# Nanobody designs against acyl carrier protein

Target, acyl carrier protein from Hyphomicrobiales: MTDEDIRRLIAEALRYAAVPHFRDSDVEAAFVAGARDIAVRDLDIDSLASMELCIAIETSTGVSIVPGDLVSIASLGQLVDRVRGG

Starting nanobody, numbered sequentially along the chain: EVQLQESGGGLVQAGGSLRLSCAASGSISSGYTMGWYRQAPGKQREVVAVIRPRGTLMYVDSVKGRFTISRDNAKNTVYLQMNSLKPEDTAVYYCNVRYRDGGLREEWGKGTLVTVSS

The two are predicted to dock like this:
């Protein structure tokens, strides 16, 4: 699975979890292309959204991530690394 | 396709217990996340507890230590044991399954009402 494939799956999970500030098509497209990294704190993910995101990531990628893990992941690029290492 | 049927809701006094059941039928494959969501009047639906494909259990903070999710593989049934119930637990509880079929998919049960009186 390529890094672009992983970015696509993460973007799908973010849309599914209805994460704020990601549904802007410019931001999503730039992230998927690998042109932009996004700080997780800039996504304003509350506790319920972080549970939803973790469920969606595992459903999409098979990699189990829990909300506690998200605290230590500063950016979507780091999340790509976590999914790749898996 | 997976079809879900909940049971076990009802009226209970604060401090009481209920056990919800969700029977799944249809094609069940590995990689499903199953669990419970709830929606109180005037509030958004929220995740309560899930069993993830590898068996990891997740709970929303407000129910940790009081609710226990479990699965009976022989019956294709997921349970939510709810102890020490509080009036704020009053909601319609929905069974949910999530899986991948070309994209992210989910199925919902019809919901079962839990009312906790003070």
């Amino acid at each position: 699975m390529t890094d672009e494939d992983i970015r696509r799956l993460i973007a799908e999970a973010l849309r599914y979890a209805a994460v704020p500030h990601f549904r802007d098509s410019d931001v999503e497209a730039a992230f998927v292309a690998g042109a932009r990294d996004i700080a997780v704190r800039d996504l304003d993910i509350d506790s319920l959204a972080s549970m939803e995101l973790c469920i969606a990531i595992e459903t999409s990628t098979g990699v189990s991530i829990v909300p506690g893990d998200l605290v230590s992941i500063a950016s979507l690029g780091q999340l790509v690394d976590r999914v790749r290492g898996g | 396709e997976v079809q879900l049927q909940e049971s076990g809701g009802g009226l209970v006094q604060a401090g009481g217990s209920l056990r919800l059941s969700c029977a799944a039928s249809g094609s069940i494959s590995s990689g499903y996340t199953m669990g419970w969501y709830r929606q109180a009047p005037g509030k958004q639906r929220e995740v309560v507890a899930v069993i993830r494909p590898r068996g990891t259990l997740m709970y929303v903070d407000s129910v940790k230590g009081r609710f226990t999710i479990s699965r009976d593989n022989a019956k294709n049934t997921v349970y939510l044991q709810m102890n020490s119930l509080k009036p704020e637990d009053t909601a319609v509880y929905y069974c949910n399954v999530r899986y991948r079929d070309g994209g992210l998919r989910e199925e919902w049960g019809k919901g079962t009402l839990v009312t906790v009186s003070s």

All complexes here are computer models, and the binding outcomes are predicted from them, not measured.

## Design 1: T33E and R52K

T33E with R52K is predicted to destabilize the complex severely relative to the starting nanobody, which serves as the template. There, Thr33 in CDR1 rests on target Ile55, while Arg52 in CDR2 forms a salt bridge with target Glu58 and hydrogen bonds to the target backbone at Cys54 and Ile65. The variant cannot be placed reliably. A new carboxylate near an acidic target surface may be unfavorable, but either edit could be responsible.

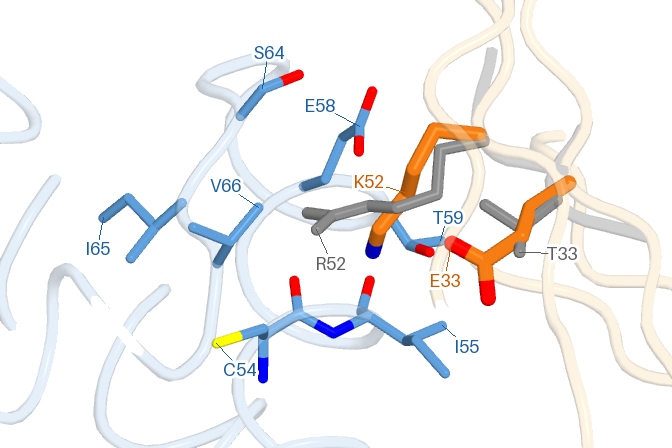
T33E and R52K laid onto the template pose near target Cys54, Ile55 and Glu58, with old side chains gray, new ones orange and target residues blue. The close-ups each come from a single predicted structure, whose polar contacts are dashed; the description keeps to bonds found in a majority of the models.

## Design 2: V50I, Y99Q and R100V

Computed binding goes far down with V50I, Y99Q and R100V. In the template, Val50 sits against target Ile55, Tyr99 only grazes target Thr59, and Arg100 pairs with the charge of target Glu12. No dependable binding mode emerges, so crowding by the larger isoleucine and the short reach of valine are only possible explanations.

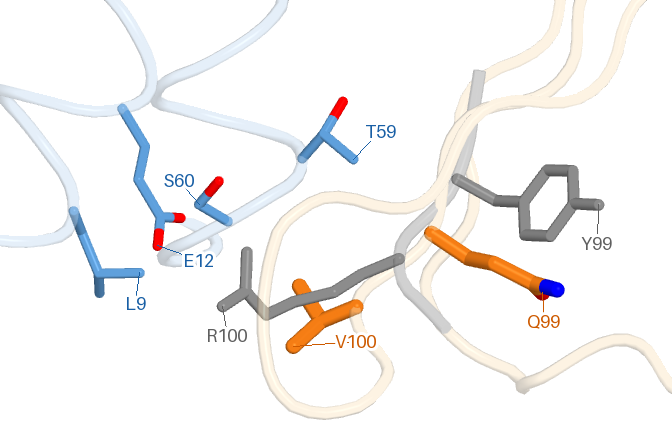
R100V and Y99Q with target Leu9, Glu12, Thr59 and Ser60.

## Design 3: L104G and E106Q

The CDR3 edits L104G and E106Q have a strongly negative predicted effect. The template's Leu104 nestles among target Glu12, Tyr16, Thr59 and Ser60, and its Glu106 hydrogen bonds to target Tyr16. The variant's position is uncertain, but glycine plausibly leaves the leucine's space empty and loosens the loop.

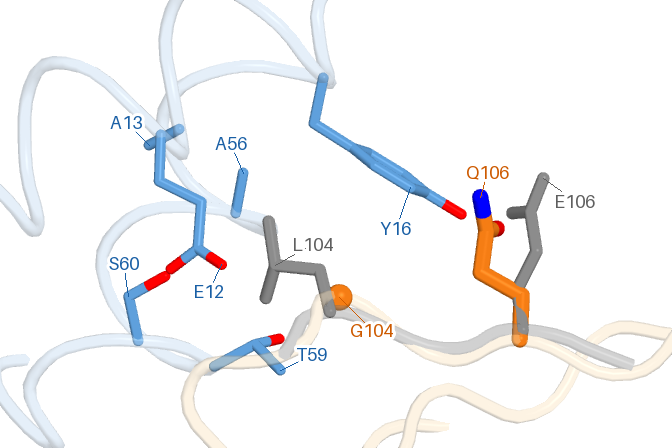
L104G and E106Q laid onto the template pose near target Glu12, Tyr16 and Thr59.

## Design 4: R52M and P53R

R52M and P53R together are predicted to improve binding. Binder Met52 gives up arginine's salt bridge and hydrogen bonds to lie against target Ile55 and Glu58. Where binder Pro53 touched target Glu58, Arg53 contacts target Thr59 and hydrogen bonds to its backbone.

Nearby, binder Thr33 leaves target Ile55 for a hydrogen bond with target Thr59, and the backbone of binder Arg54 gains one with target Glu58. A flexible nonpolar side chain seems to suit the isoleucine surface, and removing proline may help CDR2 settle. This design becomes the template.

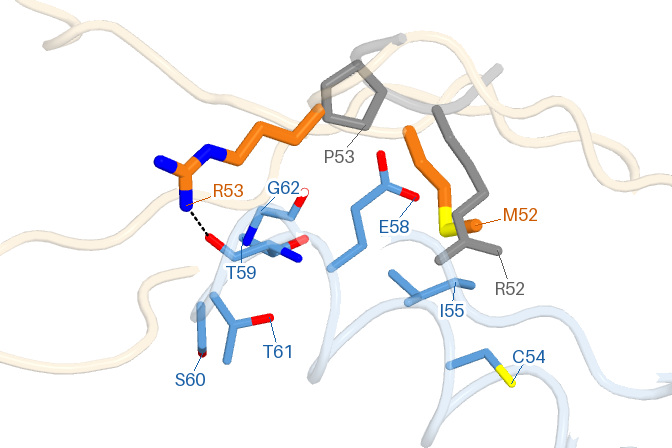
R52M and P53R with target Ile55, Glu58 and Thr59.

## Design 5: R53M and T56K

With R53M and T56K, computed binding is about level. Binder Met53 loses the hydrogen bond to target Thr59 but still touches that residue, and its backbone bonds to target Glu58. Binder Lys56 exchanges threonine's hydrogen bond to target Ser64 for contact with target Val66. Gains and losses may cancel, and the template stays.

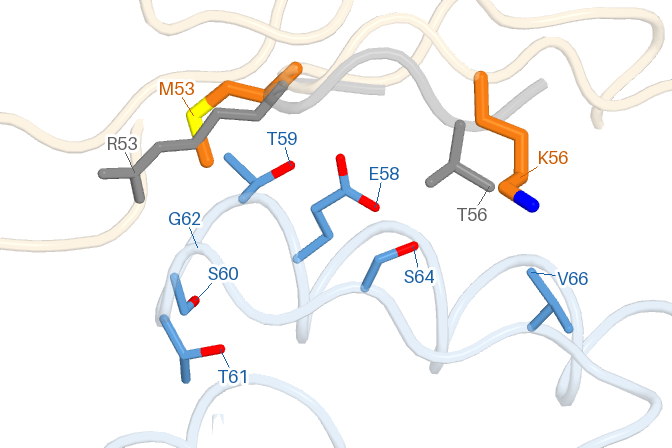
R53M and T56K with target Glu58, Thr59, Ser64 and Val66.

## Design 6: T33W and R54N

The predicted effect of T33W and R54N is roughly neutral. Binder Trp33 covers target Ile55 in place of a hydrogen bond to target Thr59. Binder Asn54 engages target Ser64, whereas arginine met target Glu58 and Gly62, and binder Arg53 loses its hold on target Thr59. Added packing on target Cys54 and Val66 may offset the lost polar contacts. Neither edit is kept.

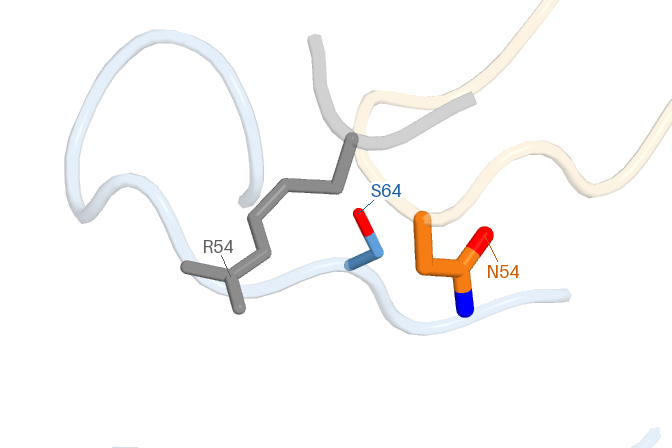
R54N beside target Ser64, with the old binder laid onto the new pose.

## Design 7: R100L and L104F

R100L plus L104F is predicted to impair binding greatly. Leucine cannot reproduce binder Arg100's salt bridge to target Glu12 or its hydrogen bond to target Ser60. Phenylalanine may be too bulky for the space binder Leu104 occupies among target Tyr16, Ala56 and Thr59. Without a trustworthy model of the variant complex, the cause remains open.

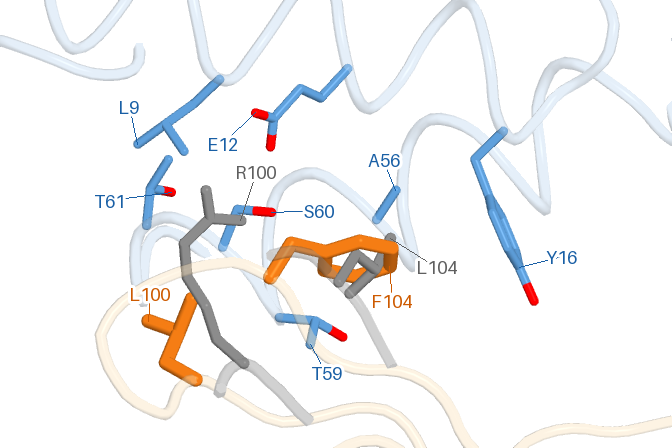
R100L and L104F with target Glu12, Tyr16, Thr59 and Ser60.

## Design 8: R53K and E106L

Computed binding goes down with R53K and E106L. Binder Lys53 keeps the hydrogen bond to the backbone of target Thr59 but loses arginine's packing there. Binder Leu106 still touches target Tyr16, without glutamate's hydrogen bond. The bond between binder Thr56 and target Ser64 also disappears, and new framework contacts with target Leu48 apparently do not compensate.

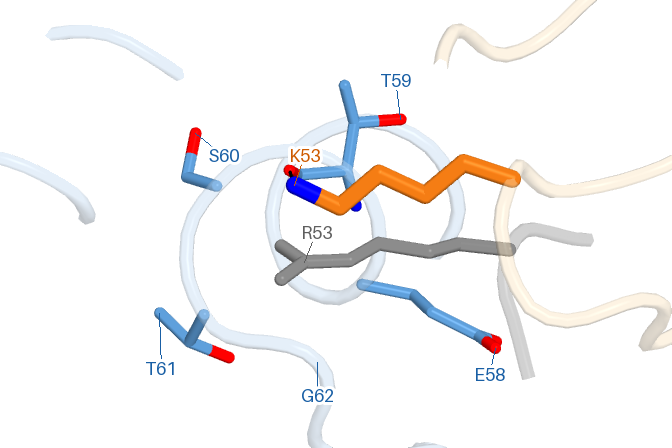
R53K with target Glu58, Thr59 and Gly62.

## Design 9: R53K and T56F

Pairing R53K with T56F is predicted to destabilize the complex. Binder Lys53 leaves target Thr59 and bonds only through its backbone to target Glu58. Binder Phe56 leans on target Val66 but lacks the hydroxyl that reached target Ser64, and binder Met52 comes off target Ile55. These shifts suggest a less well seated CDR2.

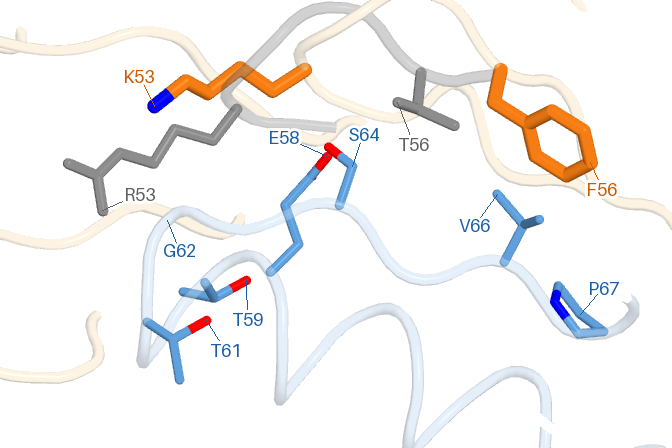
R53K and T56F with target Glu58, Thr59, Ser64 and Val66.

## Design 10: R53E and Y99I

For R53E and Y99I, the predicted effect is negative. Binder Glu53 loses arginine's contacts with target Thr59 and puts a negative charge close to target Glu58, while neighboring binder Arg54 loses packing. Binder Ile99, like the tyrosine, hardly reaches the target. Charge repulsion is therefore the likelier cause, although the edits are not tested separately.

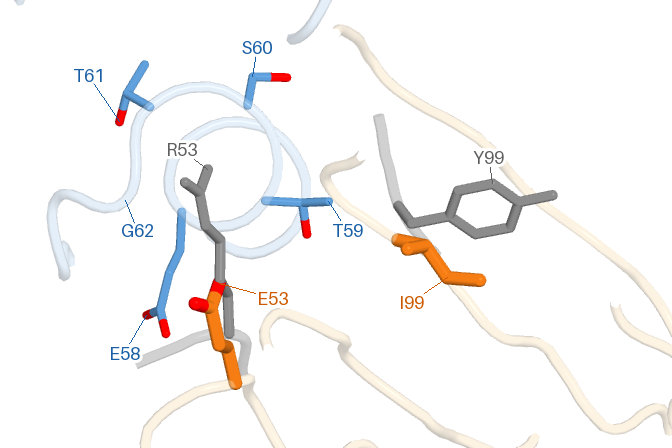
R53E and Y99I with target Glu58, Thr59 and Gly62.

## Design 11: R53N and R100Y

R53N and R100Y leave computed binding essentially unchanged. The shorter binder Asn53 loses target Thr59 and only brushes target Glu58, and binder Arg54 also sheds contacts. Binder Tyr100 replaces the salt bridge to target Glu12 with packing against target Leu9, while staying on target Ser60. The ring may make up for the losses in CDR2. The template is retained.

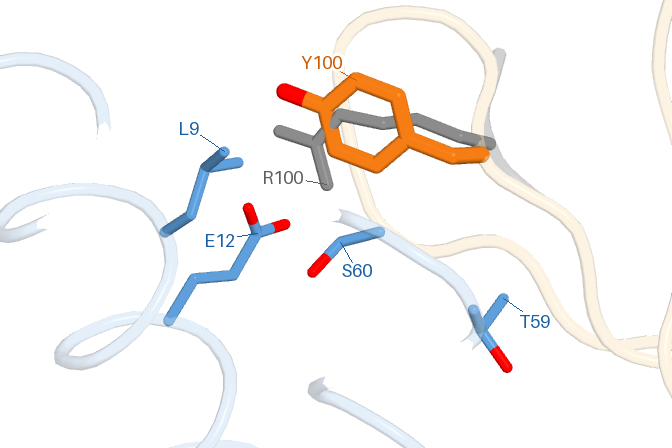
R100Y with target Leu9, Glu12 and Ser60.

## Design 12: R98N and L104K

The combination of R98N and L104K is predicted to impair binding. The template's Arg98 stretches across target Tyr16 and Ile55, hydrogen bonding to the tyrosine and forming a salt bridge with target Glu52. Asparagine may cover this surface poorly, and lysine would bring a charge into binder Leu104's niche. Both ideas are tentative because the variant has no well-defined placement.

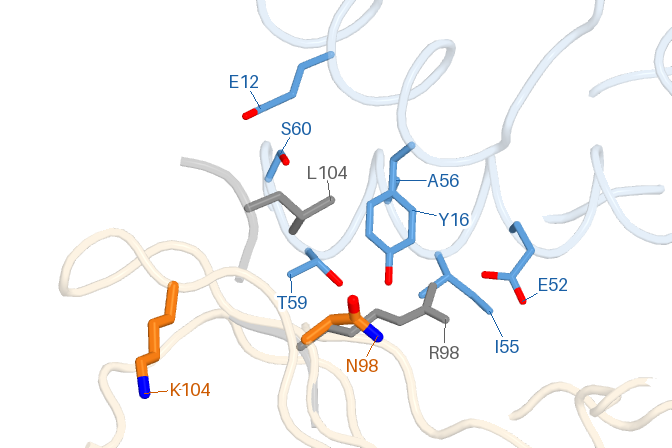
R98N and L104K laid onto the template pose near target Tyr16, Glu52, Ile55 and Thr59.

## Design 13: R98L and Y99W

With R98L and Y99W, computed binding goes up sharply. Binder Leu98 drops arginine's polar contacts, stays on target Tyr16 and Ile55, and adds target Thr59. Target Glu52 finds another salt bridge partner in binder Arg45, in the framework.

Leucine probably matches this largely nonpolar patch better than a charged side chain does. Binder Trp99 only skims target Thr59, as tyrosine did, though it could contribute by shaping the loop. Both edits enter the template.

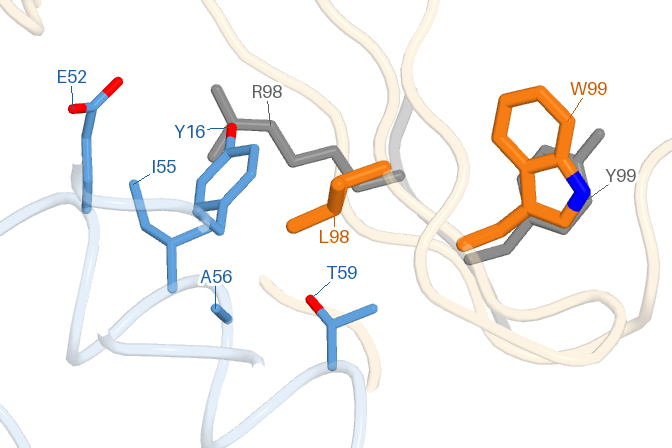
R98L and Y99W with target Tyr16, Glu52, Ile55 and Thr59.

## Design 14: R54K, M58H and R100Y

R54K, M58H and R100Y have a negative predicted effect. Binder Met58 spans target Met51, Ile55 and Pro67, whereas histidine retains only Met51. Binder Lys54 loses target Glu58 and scarcely meets target Gly62, and binder Tyr100 again trades the salt bridge for target Leu9. Poorer coverage of a hydrophobic patch by the more polar histidine is one plausible cost.

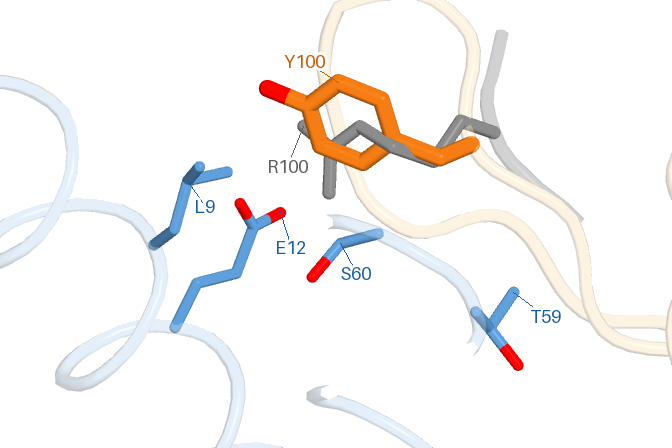
R100Y beside target Leu9, Glu12, Thr59 and Ser60.

## Design 15: G31I, L57T and R100Y

Together, G31I, L57T and R100Y are predicted to destabilize the complex substantially. Binder positions 31 and 57 make no lasting target contact before or after, and Tyr100 again lies on target Leu9 and Ser60. Elsewhere, binder Arg53 loses its hydrogen bonds to target Glu58 and Thr59, and binder Arg45 loses its salt bridge. The edited residues' own contacts do not explain so large a drop, which may reflect altered loop shape.

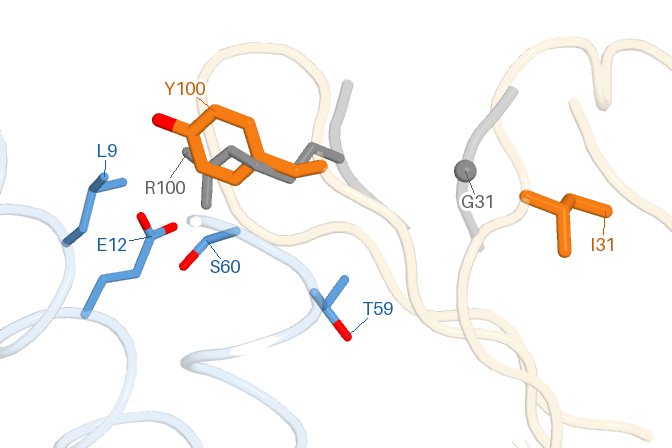
R100Y and G31I with target Leu9, Glu12, Thr59 and Ser60.

## Design 16: R54H and L104S

Computed binding goes down steeply for R54H with L104S. The nanobody docks differently: its residue 54 moves from target Glu58 and Gly62 to Ala18, and its residue 104 from target Glu12, Tyr16 and Thr59 to Ser47 and Leu48. A small polar serine may be unable to anchor CDR3 as leucine does, although histidine could also contribute.

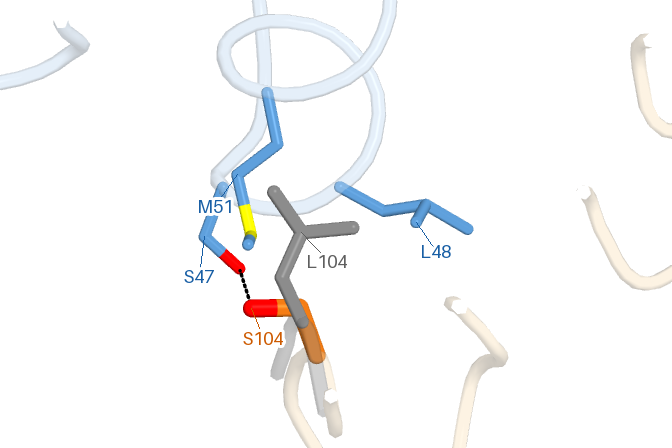
L104S near target Ser47, Leu48 and Met51, with the old binder laid onto the new pose.

## Design 17: G31I and R54K

G31I with R54K is predicted to impair binding. Binder Lys54 preserves arginine's contacts with target Glu58 and Gly62, and binder Ile31, like glycine, has no persistent target partner. However, binder Arg45 loses its salt bridge to target Glu52, and the backbone of binder Arg53 releases target Glu58. Both losses also accompany G31I in design 15, suggesting an indirect cost of replacing the flexible glycine.

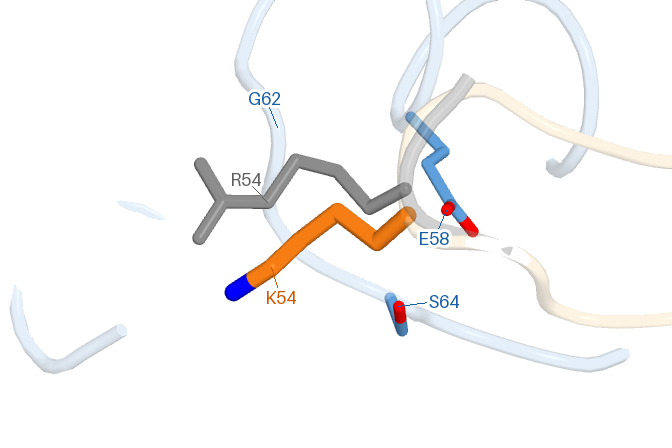
R54K with target Glu58, Gly62 and Ser64.

## Design 18: R54K, R100Y and E106L

R54K, R100Y and E106L are predicted to stabilize the complex. Binder Lys54 keeps arginine's contacts, Tyr100 gives up the salt bridge to target Glu12 and lies on target Leu9 and Ser60, and Leu106 nearly lets go of target Tyr16. Binder Arg53 gains packing on target Glu58 and Gly62, as does binder Tyr37 on target Glu52, while binder Arg45 loses its salt bridge.

Closer packing may outweigh the lost polar bonds, which often contribute little when exposed to water. Each edit also appears in a design that fares worse, so the credit belongs to the combination, which becomes the template.

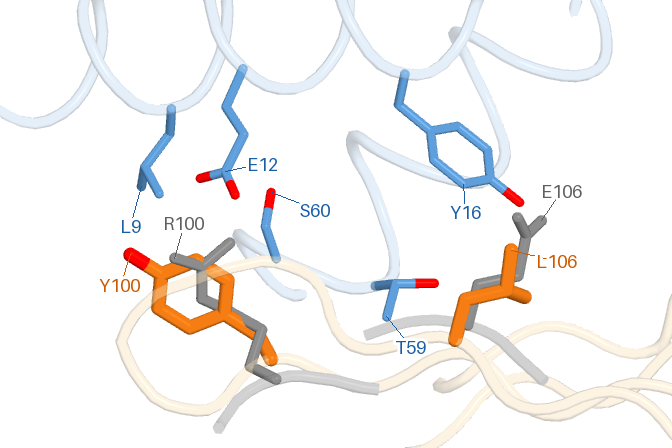
R100Y and E106L with target Leu9, Glu12, Tyr16 and Ser60.

## Design 19: R53A and L104I

The predicted effect of R53A and L104I is strongly negative. Binder Ala53 retains only a glancing contact with target Glu58, where arginine engaged target Glu58, Thr59 and Gly62. Binder Ile104 keeps target Glu12 and Tyr16 but swaps target Thr59 for Ala56. Binder Thr33 and Thr56 lose their hydrogen bonds too. Shortening one side chain and changing the branching of the other may both loosen the fit around the end of the target helix.

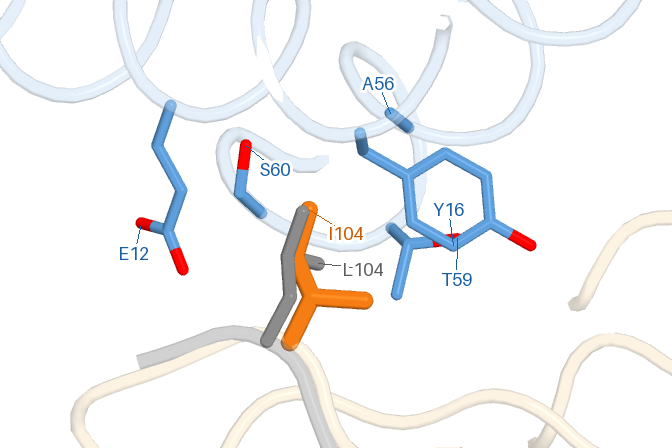
L104I with target Glu12, Tyr16, Ala56 and Thr59.

## The resulting nanobody

Design 18 is the best overall, with computed binding far above that of the start and a confidently modeled interface. It carries R52M, P53R, R54K, R98L, Y99W, R100Y and E106L.

Its sequence: EVQLQESGGGLVQAGGSLRLSCAASGSISSGYTMGWYRQAPGKQREVVAVIMRKGTLMYVDSVKGRFTISRDNAKNTVYLQMNSLKPEDTAVYYCNVLWYDGGLRLEWGKGTLVTVSS

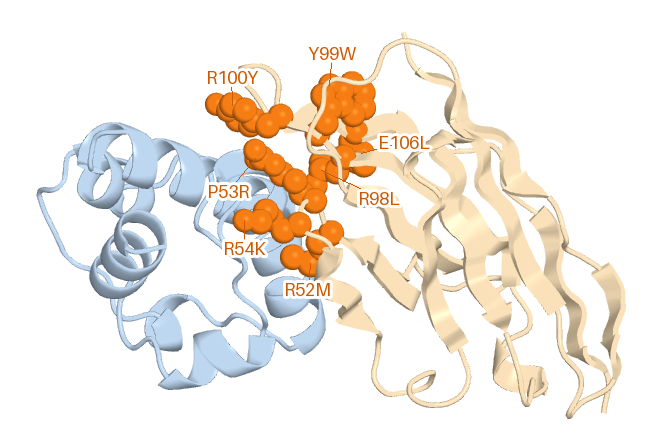
The whole final complex, with the target pale blue, the binder pale orange and side chains that differ from the start as orange spheres.

## What this target wants from a binder

Although the site is rich in glutamates, the predictions favor well-fitted packing over salt bridges at binder positions 52, 98 and 100. The binder's nonpolar Val47, Val50, Met52, Met58 and Leu98 cover a surface centered on target Met51 and Ile55. Binder Leu104 fits between target Tyr16 and Thr59, and an aromatic Tyr100 reaches target Leu9.

Around this core, the models favor hydrogen bonds from binder Thr33, Tyr37 and Thr56, and from the CDR2 backbone to target Glu58. Arginine suits binder position 53, with methionine and asparagine tolerated in the combinations tried, and position 54 accepts arginine or lysine.

The predictions disfavor acidic residues at binder positions 33 and 53, lysine or alanine at 53, histidine at 58, isoleucine at 31 and every tested replacement of Leu104. Since all edits come in combinations, these preferences for individual positions remain inferences.